# Design review: a three-helix-face minibinder against a 3D domain-containing protein

Target, 3D domain-containing protein: MNNIYQEEPTQILTHRDYTVERMEKKQIKHVDAPQIYISSEQVEQPEGLEDTLDLDQYRTKEVIATGYTAGVESTGKSPDHPAYGITYSGVKVTRDLYSTIAADLTVFPLGTILYIPDYGFGVVADKGGAINGNKIDLYYPTVEQVYDQWGKKQVEVYVIEYGDGKLTEQVLTDLNNTEALQVFRSEYKAE
Binder, starting design: MDAATRRAIARLRRYRDSPDLGEARLLEMVEAIVEAHEESDDPGRLMDIYFEAADRVYDSKKAEEGGEFSPEELREIAREIFEIILEELER

Structure prediction before any mutation:
């Protein structure tokens, strides 16, 4: 019996039942299979997060991505500053499966979820004076990680969902606790 | 001033007047601000006021003193930031 590496049943959100709020609370991405043929067993395991995502369903945007830290070198704030590590949304900077990022809020409103190749998910939580147009700034905990992992570069990001102008700690926590993604989390979460 | 903002002011005053403010950290103050206006559609206004107040008080205190802030100085900074926020919200 071959062979057919059976695709999972399509886990398309039941579109008549979902709202934007519900999708934001329940995880925004899926690994989808074509509706034509659906298997009860998956015989191939993805090697990484990107392999599990059906990114072809999402629109893309080309952006210039840079990296930053919460430190004085990026924000001008020392750890004893009252606003140290706090984004414009009120959520603390986070490097995880879903990391906080900065963007132009007229292009990507607060709460917008992007998938960013070689970085992971970014949730727009912040703005910056130099971050305008199709530019995003990716949070890293340390300057070394910024220099080792990210120079200024043009990347194509996947728009998973546009935000409604808010982001809360509860939403970010729920996203990062997405059960299906926990197997990948250690590759992204800062120690 | 809308009802959500008025409720936020009332919560911030109770937080400021708490005998345990010394245990409340500046980050806890930001969390209280965020919680106080979760019912509001304009969380950015409170954050703009907070960041401006925080920068102003911090710059003033650092210009007078070098080094790290003591716990007593952090309490004074938090109290001053609260007063600025309350003044801005009550205008």
């Amino acid at each position: 019996m071959n062979n057919i590496y059976q695709e999972e049943p399509t886990q398309i959100l039941t579109h008549r039942d979902y709202t934007v709020e519900r999708m934001e609370k329940k995880q925004i991405k899926h690994v989808d299979a074509p509706q034509i043929y659906i298997s009860s067993e998956q015989v191939e395991q993805p090697e990484g997060l990107e392999d599990t995502l059906d990114l072809d369903q999402y629109r893309t945007k080309e952006v210039i991505a840079t990296g930053y830290t919460a430190g004085v070198e990026s924000t001008g704030k020392s750890p004893d500053h009252p606003a140290y590590g706090i984004t414009y949304s009120g959520v603390k900077v986070t490097r995880d499966l879903y990391s906080t990022i900065a963007a132009d809020l007229t292009v990507f409103p607060l709460g917008t979820i992007l998938y960013i190749p070689d970085y992971g998910f970014g949730v727009v939580a912040d703005k910056g004076g130099a971050i305008n147009g199709n530019k995003i700034d990716l949070y890293y905990p340390t300057v070394e990680q910024v220099y080792d992992q990210w120079g200024k570069k043009q990347v194509e990001v996947y728009v998973i969902e546009y935000g409604d102008g808010k982001l809360t700690e509860q939403v970010l926590t729920d996203l990062n606790n997405t059960e299906a993604l926990q197997v990948f989390r250690s590759e992204y979460k800062a120690e | 001033m809308d009802a959500a903002t008025r409720r936020a002011i009332a919560r911030l005053r109770r937080y400021r007047d708490s005998p345990d403010l010394g245990e409340a950290r500046l980050l806890e103050m930001v969390e209280a601000i965020v919680e106080a206006h979760e019912e509001s559609d304009d969380p950015g206004r409170l954050m703009d006021i907070y960041f401006e107040a925080a920068d102003r008080v911090y710059d003033s205190k650092k210009a007078e003193e070098g080094g790290e802030f003591s716990p007593e100085e952090l309490r004074e900074i938090a109290r001053e930031i609260f007063e600025i926020i309350l003044e801005e919200l009550e205008r």

Nothing here was assayed: the structures are predicted, and a structure prediction model's score for the interface decides whether each change counts as a gain or a loss.

1. The first mutant carries F51->M and A78->L, and the starting design is the incumbent it is compared with. Binder F51, in helix 3, packs against target A83, I86, T87 and Y88; binder A78, in helix 4, has no steady contact with the target. Together the changes are expected to hurt, so the incumbent stays. The model gives no pose for this mutant that can be trusted, so its contacts cannot explain the loss or divide it between the two positions.

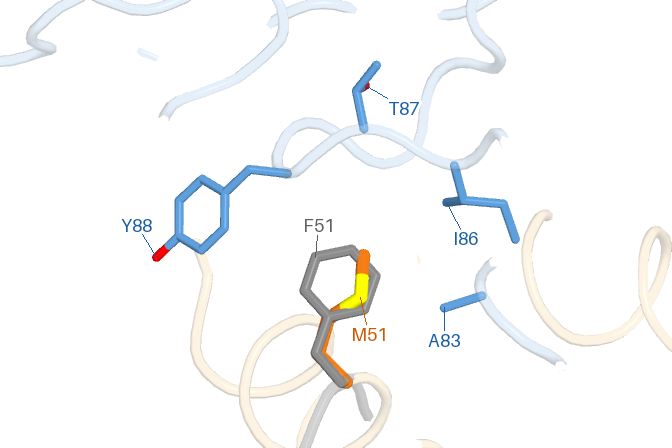
Binder F51->M beside target A83, I86, T87 and Y88, with the old side chain in gray, the new one in orange and the target's residues in blue. Dashes in these pictures mark polar contacts in a single prediction; some don't hold up in repeat predictions, and the text doesn't count them.

2. The next mutant combines Y50->V and Y58->A, both in helix 3. Binder Y50 hydrogen-bonds through its side chain to the backbone of target P82 and packs on A83. Binder Y58 hydrogen-bonds to target D80 and lies against D80, H81 and P82. This pair is expected to hurt, and neither change is kept. The predicted pose is too uncertain to read new contacts, but alanine is probably too small to replace what Y58 does across three target residues.

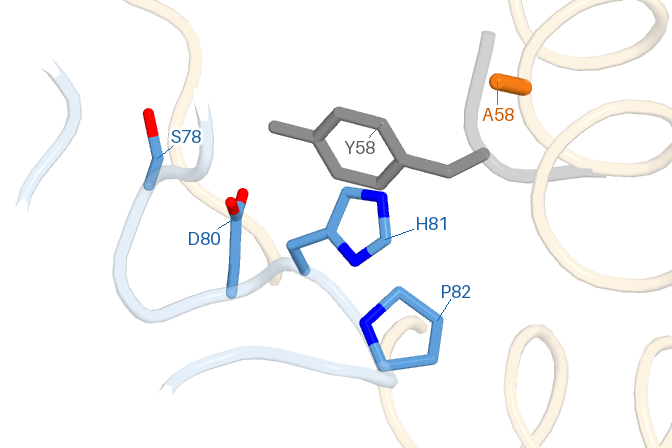
Binder Y58->A, laid onto the earlier design's pose, near target S78, D80, H81 and P82.

3. Here L12->I in helix 1 joins F69->Y in the loop before helix 4. Binder L12 has no steady target contact, while binder F69 packs on target D80. The model expects this mutant to hurt as well, and the incumbent is unchanged. Without a dependable pose, the contacts do not say why, or which change matters more.

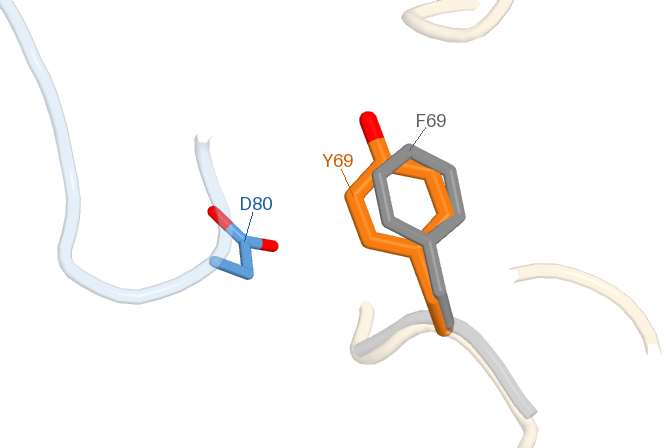
Binder F69->Y, laid onto the earlier design's pose, near target D80.

4. This mutant changes E23->Q in helix 2 and D59->F in helix 3; neither original residue holds a steady contact with the target. The two changes together are expected to help, and the mutant becomes the incumbent. Binder F59 now packs on target H81, and Q23 comes lightly within reach of P79 and D80. A plausible reason is that an aromatic ring gives H81 a surface to rest on that aspartate could not.

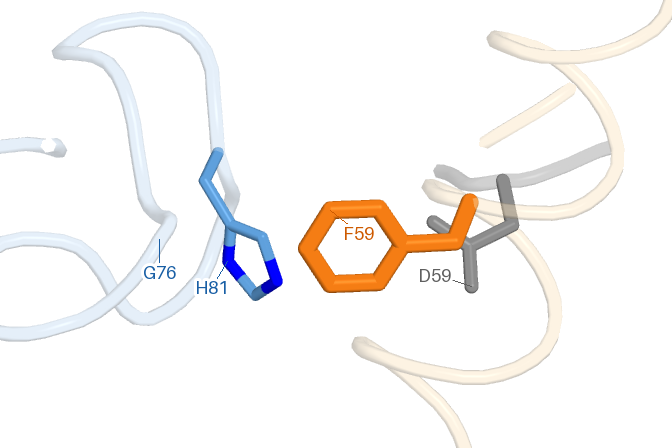
Binder D59->F near target G76 and H81.

5. The changes are L26->I in helix 2 and F59->L in helix 3. Binder L26 packs on target P82, and the newly installed F59 packs on H81. This mutant is expected to hurt badly, so L26 and F59 both remain. No reliable pose comes back. Leucine at 59 lacks the aromatic ring, which may be part of the cost, but the share owed to L26->I cannot be separated.

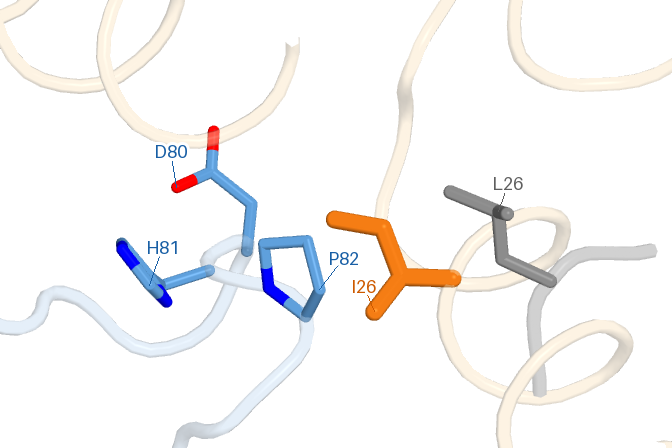
Binder L26->I near target D80, H81 and P82.

6. Two helix 2 positions change: L27->E and H37->R. In the incumbent, binder L27 has no steady contact, while H37 packs on target S89 and its side chain hydrogen-bonds to that residue's backbone. The mutant is expected to help and is carried forward. Binder R37 keeps both of H37's contacts, and E27 makes a slight new one with target K92. Opposite charges at E27 and K92 may contribute, though the two changes were not tested apart.

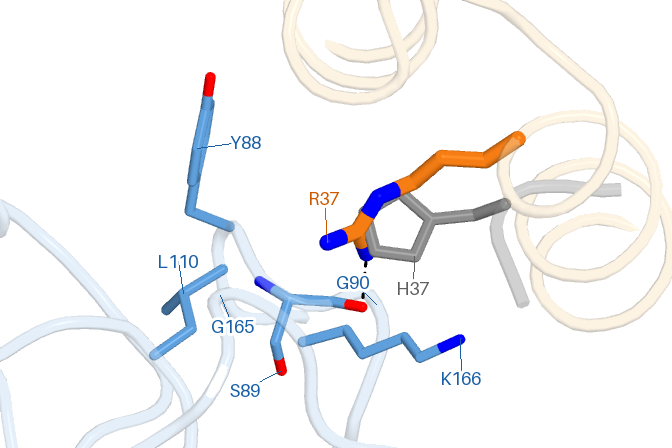
Binder H37->R near target Y88, S89, G90, L110, G165 and K166.

7. Now G44->D, at helix 3, is paired with E68->A in the loop. The backbone of binder G44 hydrogen-bonds to target Y88; E68 has no steady contact. The pair is expected to make little difference either way, and the incumbent stays. Binder D44 gives up the backbone hydrogen bond but packs on Y88, while binder D48 loses a salt bridge with target K127. Those exchanges may roughly cancel.

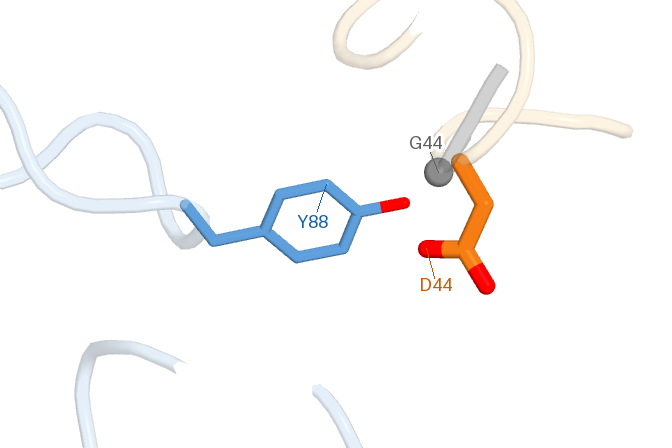
Binder G44->D near target Y88.

8. This mutant has E27->R and E38->H in helix 2, and I77->L in helix 4. Binder E27 lightly meets target K92, E38 grazes T168, and I77 grazes P82. No real change is expected, and the incumbent is retained. Binder R27 has no steady contact, as might follow from setting it near another positive charge, whereas H38 packs on T168 and L77 does as I77 did. Elsewhere L26 lets go of P82 and R37 loses its hydrogen bond to the backbone of S89, losses that the flat result does not reflect.

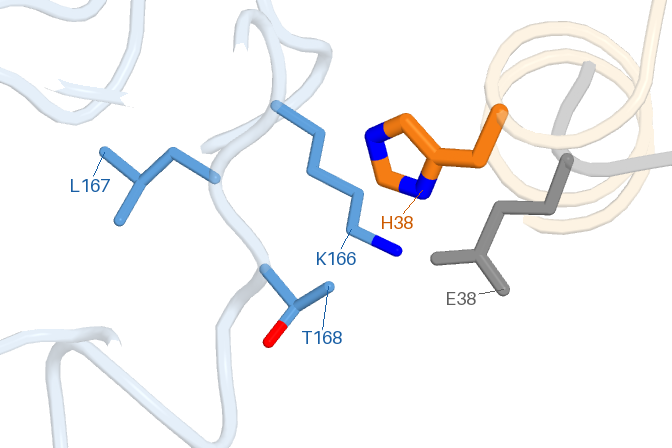
Binder E38->H near target K166, L167 and T168.

9. D55->S and Y58->Q fall in the same stretch of helix 3. Binder D55 hydrogen-bonds to target H81; Y58 hydrogen-bonds to D80 and packs on D80, H81 and P82. Severe harm is what the model expects, and both original residues stay. The new contacts cannot be read with confidence. Glutamine is polar but has no aromatic ring, so it may not recover Y58's packing; how much D55->S adds is unknown.

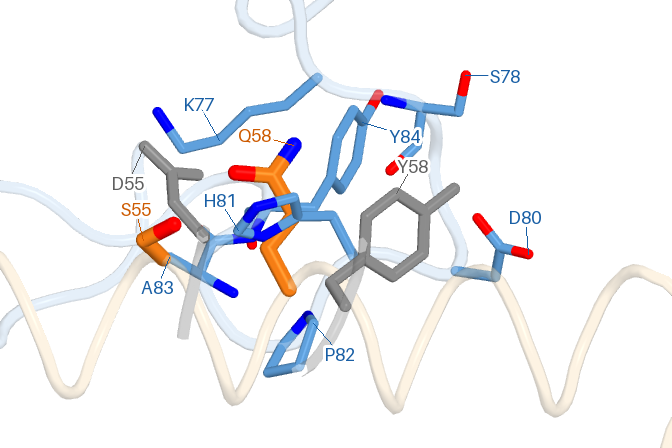
Binder D55->S and Y58->Q, laid onto the earlier design's pose, near target K77, S78, D80, H81, P82, A83 and Y84.

10. Two more helix 3 changes come together, Y50->L and A54->E. Binder Y50 still bonds to the backbone of target P82 and packs on A83, and A54 packs on P82. The mutant is expected to hurt, so the incumbent holds. Binder L50 finds no steady contact, though E54 packs on both H81 and P82. Other gains appear: Q23 hydrogen-bonds to the backbone of D80, V30 packs on P82 and F59 on K77, while I81 leaves P82. The loss of the aromatic ring at position 50 may outweigh them.

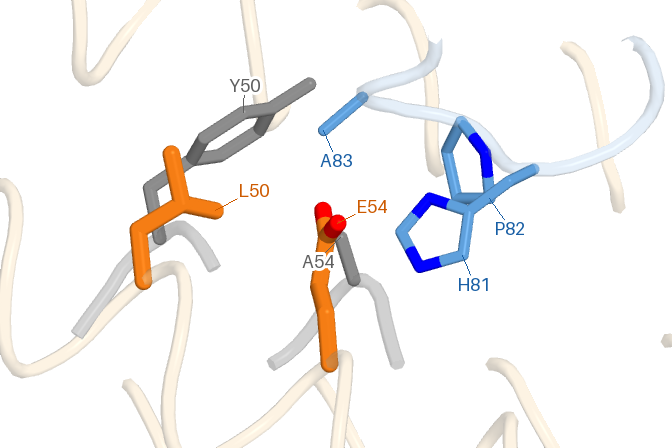
Binder Y50->L and A54->E near target H81, P82 and A83.

11. Position 50 changes differently here, Y50->F, alongside L74->K and A78->L in helix 4. Binder Y50 has the contacts just described; L74 and A78 have none that are steady. This mutant is expected to help, and all three changes enter the incumbent. Binder F50 loses the hydrogen bond to P82 but packs on A83 and I86. K74 still touches nothing steadily, and L78 just reaches P82. Binder R37 now bonds to the backbone of Y88 instead of S89, and V34 no longer packs on G90. A fully nonpolar ring probably suits A83 and I86, but the partners prevent a clean assignment.

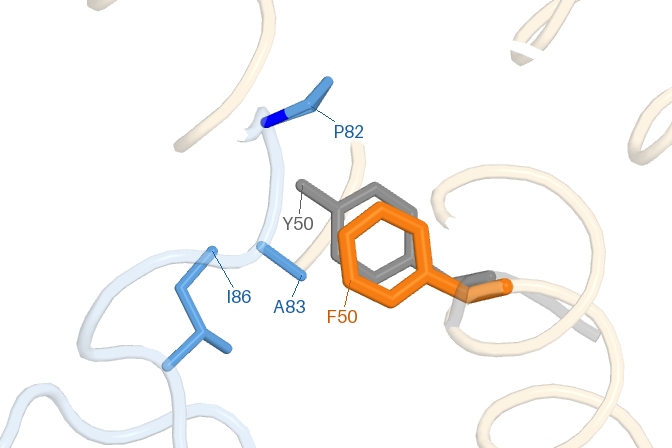
Binder Y50->F near target P82, A83 and I86.

12. F50->L is combined with A54->L, again in helix 3. Binder F50 packs on target A83 and I86, and A54 lightly meets H81, P82 and A83. The expectation is that the mutant hurts; F50 and A54 are kept. Binder L50 has no steady contact and L54 only skims P82. E27 exchanges its salt bridge with K92 for packing on P82, V30 moves from G90 to P82, R37 drops its bond to the backbone of Y88, and Q23 gains one to the backbone of D80. As before, leucine seems a poor stand-in for an aromatic ring at 50.

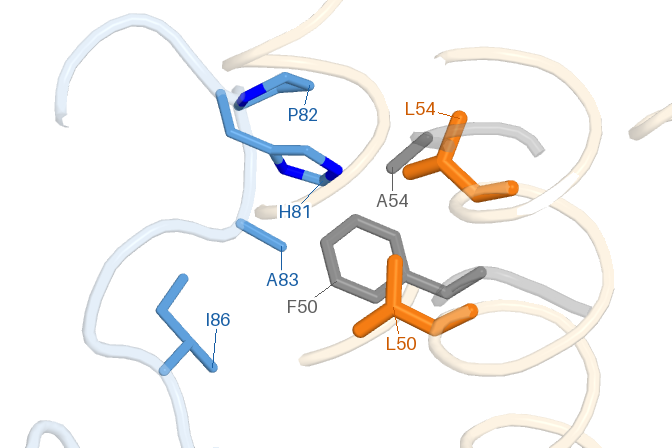
Binder F50->L and A54->L near target H81, P82, A83 and I86.

13. L26->I returns, this time with F51->W. Binder L26 packs on target P82; F51 covers A83, I86, T87 and Y88. The pair is expected to hurt badly, and neither change is adopted. The pose is not trustworthy. Tryptophan's greater bulk may not fit where F51 sits, yet L26->I is present too, so the cause stays open.

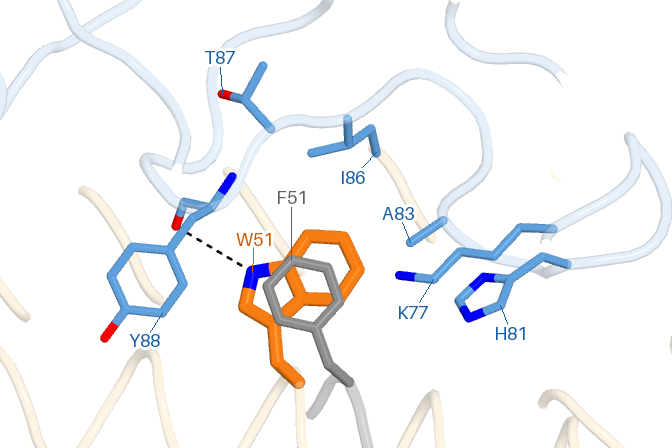
Binder F51->W near target K77, H81, A83, I86, T87 and Y88.

14. Three changes meet here: R37->G in helix 2, and F51->H and D55->E in helix 3. The side chain of binder R37 bonds to the backbone of target Y88, F51 packs on A83, I86, T87 and Y88, and D55 hydrogen-bonds to H81. This mutant is expected to be much worse, and the incumbent remains. Binder G37 touches nothing steadily. H51 bonds to the backbone of I86 and packs there alone, while E55 keeps the bond to H81. Glycine has no side chain with which to replace R37's bond, one likely part of the damage.

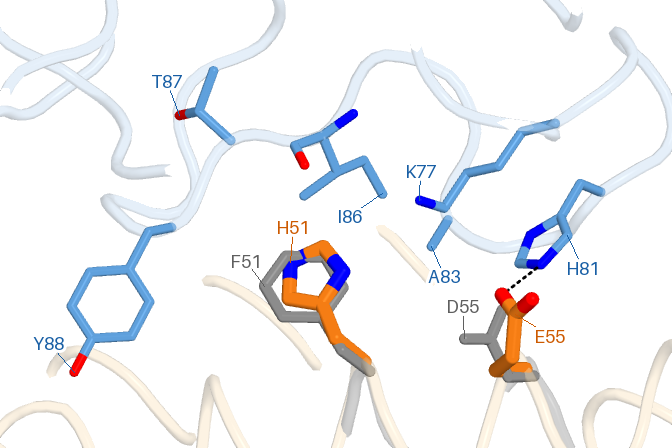
Binder F51->H and D55->E near target K77, H81, A83, I86, T87 and Y88.

15. G44->D and F51->M, each seen earlier with other partners, now appear together. The backbone of binder G44 hydrogen-bonds to target Y88, and F51 has its broad contact with A83, I86, T87 and Y88. The combination is expected to help and becomes the incumbent. Binder D44 packs on Y88 and M51 on I86 alone. R37 gains a bond to the backbone of S89, and D48 both hydrogen-bonds to and packs on Y88. The added polar contacts around Y88 and S89 may compensate for M51's smaller footprint, but neither change is isolated.

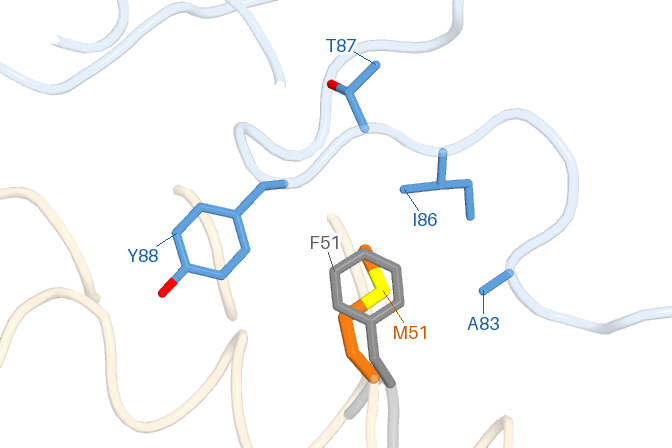
Binder F51->M near target A83, I86, T87 and Y88.

16. R14->E in helix 1 and I49->V in helix 3 alter two binder residues without steady target contacts. They are expected to leave the design about level, and the incumbent is not replaced. Neither new residue reaches the target steadily. L78 gains packing on P82, while R37 loses its bond to the backbone of S89 and F69 leaves D80. Distance from the target is the simplest explanation for the small effect.

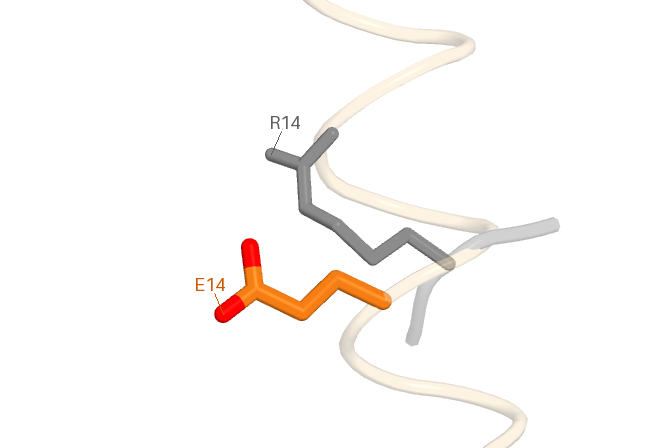
Binder R14->E, with no target residue close enough to be drawn.

17. L26->V in helix 2 is paired with E68->A in the loop. Binder L26 packs on target P82, and E68 lightly touches D80. The mutant is expected to hurt badly, so L26 and E68 stay. Yet V26 still packs on P82, Q23 gains a bond to the backbone of P82, and L78 packs there too; only E68's slight contact disappears. The contacts do not explain the size of the loss.

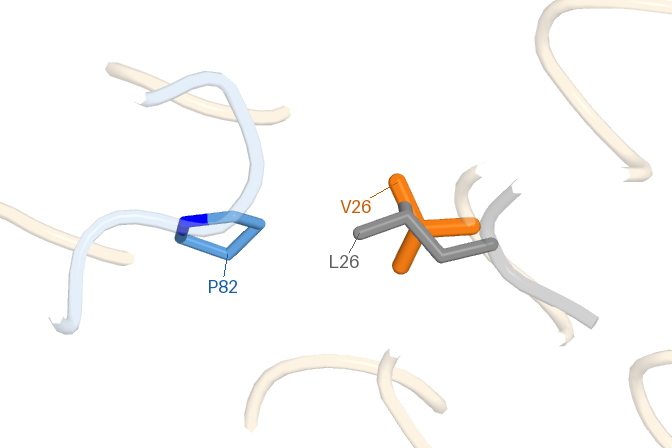
Binder L26->V near target P82.

18. R37->A in helix 2 comes with F69->Y in the loop. The side chain of binder R37 bonds to the backbone of target Y88 and S89, and F69 packs on D80. A large loss is expected, and both changes are left out. Binder A37 has no steady contact, whereas Y69 still packs on D80. Alanine cannot supply R37's polar reach, which may account for much of the harm.

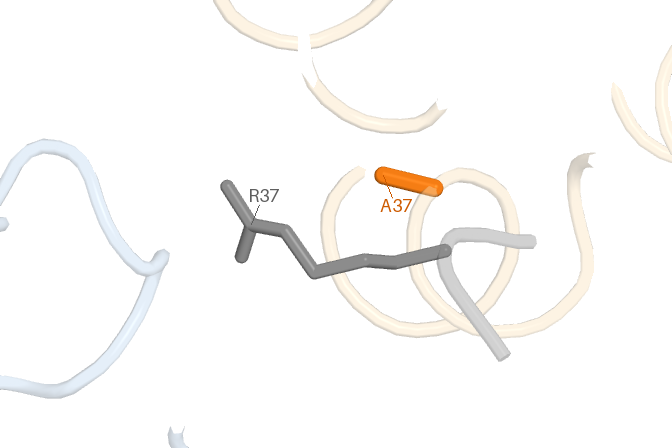
Binder R37->A, with the old binder laid onto the new pose and no target residue close enough to be drawn.

The overall best is the mutant that brought in G44->D and F51->M, on top of E23->Q, L27->E, H37->R, Y50->F, D59->F, L74->K and A78->L. It is predicted to be far better than the starting design.

Final design: MDAATRRAIARLRRYRDSPDLGQARLEEMVEAIVEAREESDDPDRLMDIFMEAADRVYFSKKAEEGGEFSPEEKREILREIFEIILEELER

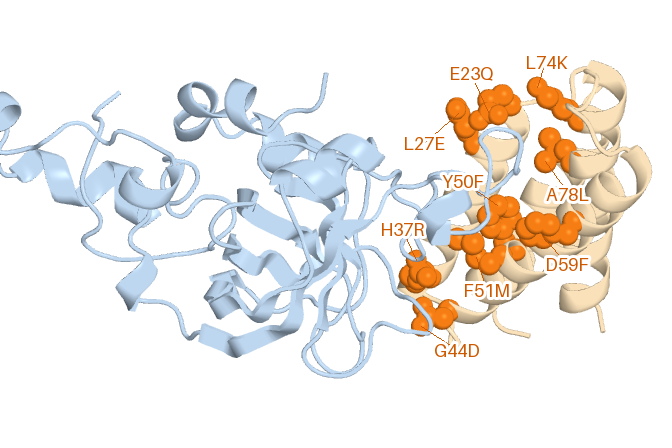
The whole final complex, with the target in pale blue, the binder in pale orange and the side chains that differ from the start as orange spheres.

What this target wants, as far as the predictions show, is a binder that follows its loops from S78 to K92 with a mix of nonpolar, aromatic and polar side chains. At binder position 26, facing P82, they favor leucine: every mutant with isoleucine or valine there fares far worse, though always with a partner change. At position 50, near A83, they favor phenylalanine over tyrosine, and leucine loses in both mutants that carry it. Position 51 depends on its surroundings: methionine, packing on I86, belongs to the best design but also to an early losing mutant, while tryptophan and histidine appear only in large losses.

Around D80 and H81, the predictions favor keeping Y58, whose ring and hydrogen bonds neither alanine nor glutamine appears to replace, and phenylalanine at 59. D55 and K62 supply a hydrogen bond to H81 and a salt bridge to D80; K62 was never varied, and D55 only alongside other changes. F69 also looks worth keeping, since both mutants with tyrosine there lose.

At the other end, arginine at 37 reaches the backbone of Y88 and S89, and the mutants with glycine or alanine there lose heavily. Aspartates at 44 and 48 meet Y88, and glutamate at 27 pairs with K92, although arginine at 27 came out level in company. The predictions therefore advise against trimming R37, reshaping L26 or stripping the rings from 50, 58 and 59, and they promise little from changes such as R14->E and I49->V, far from the target.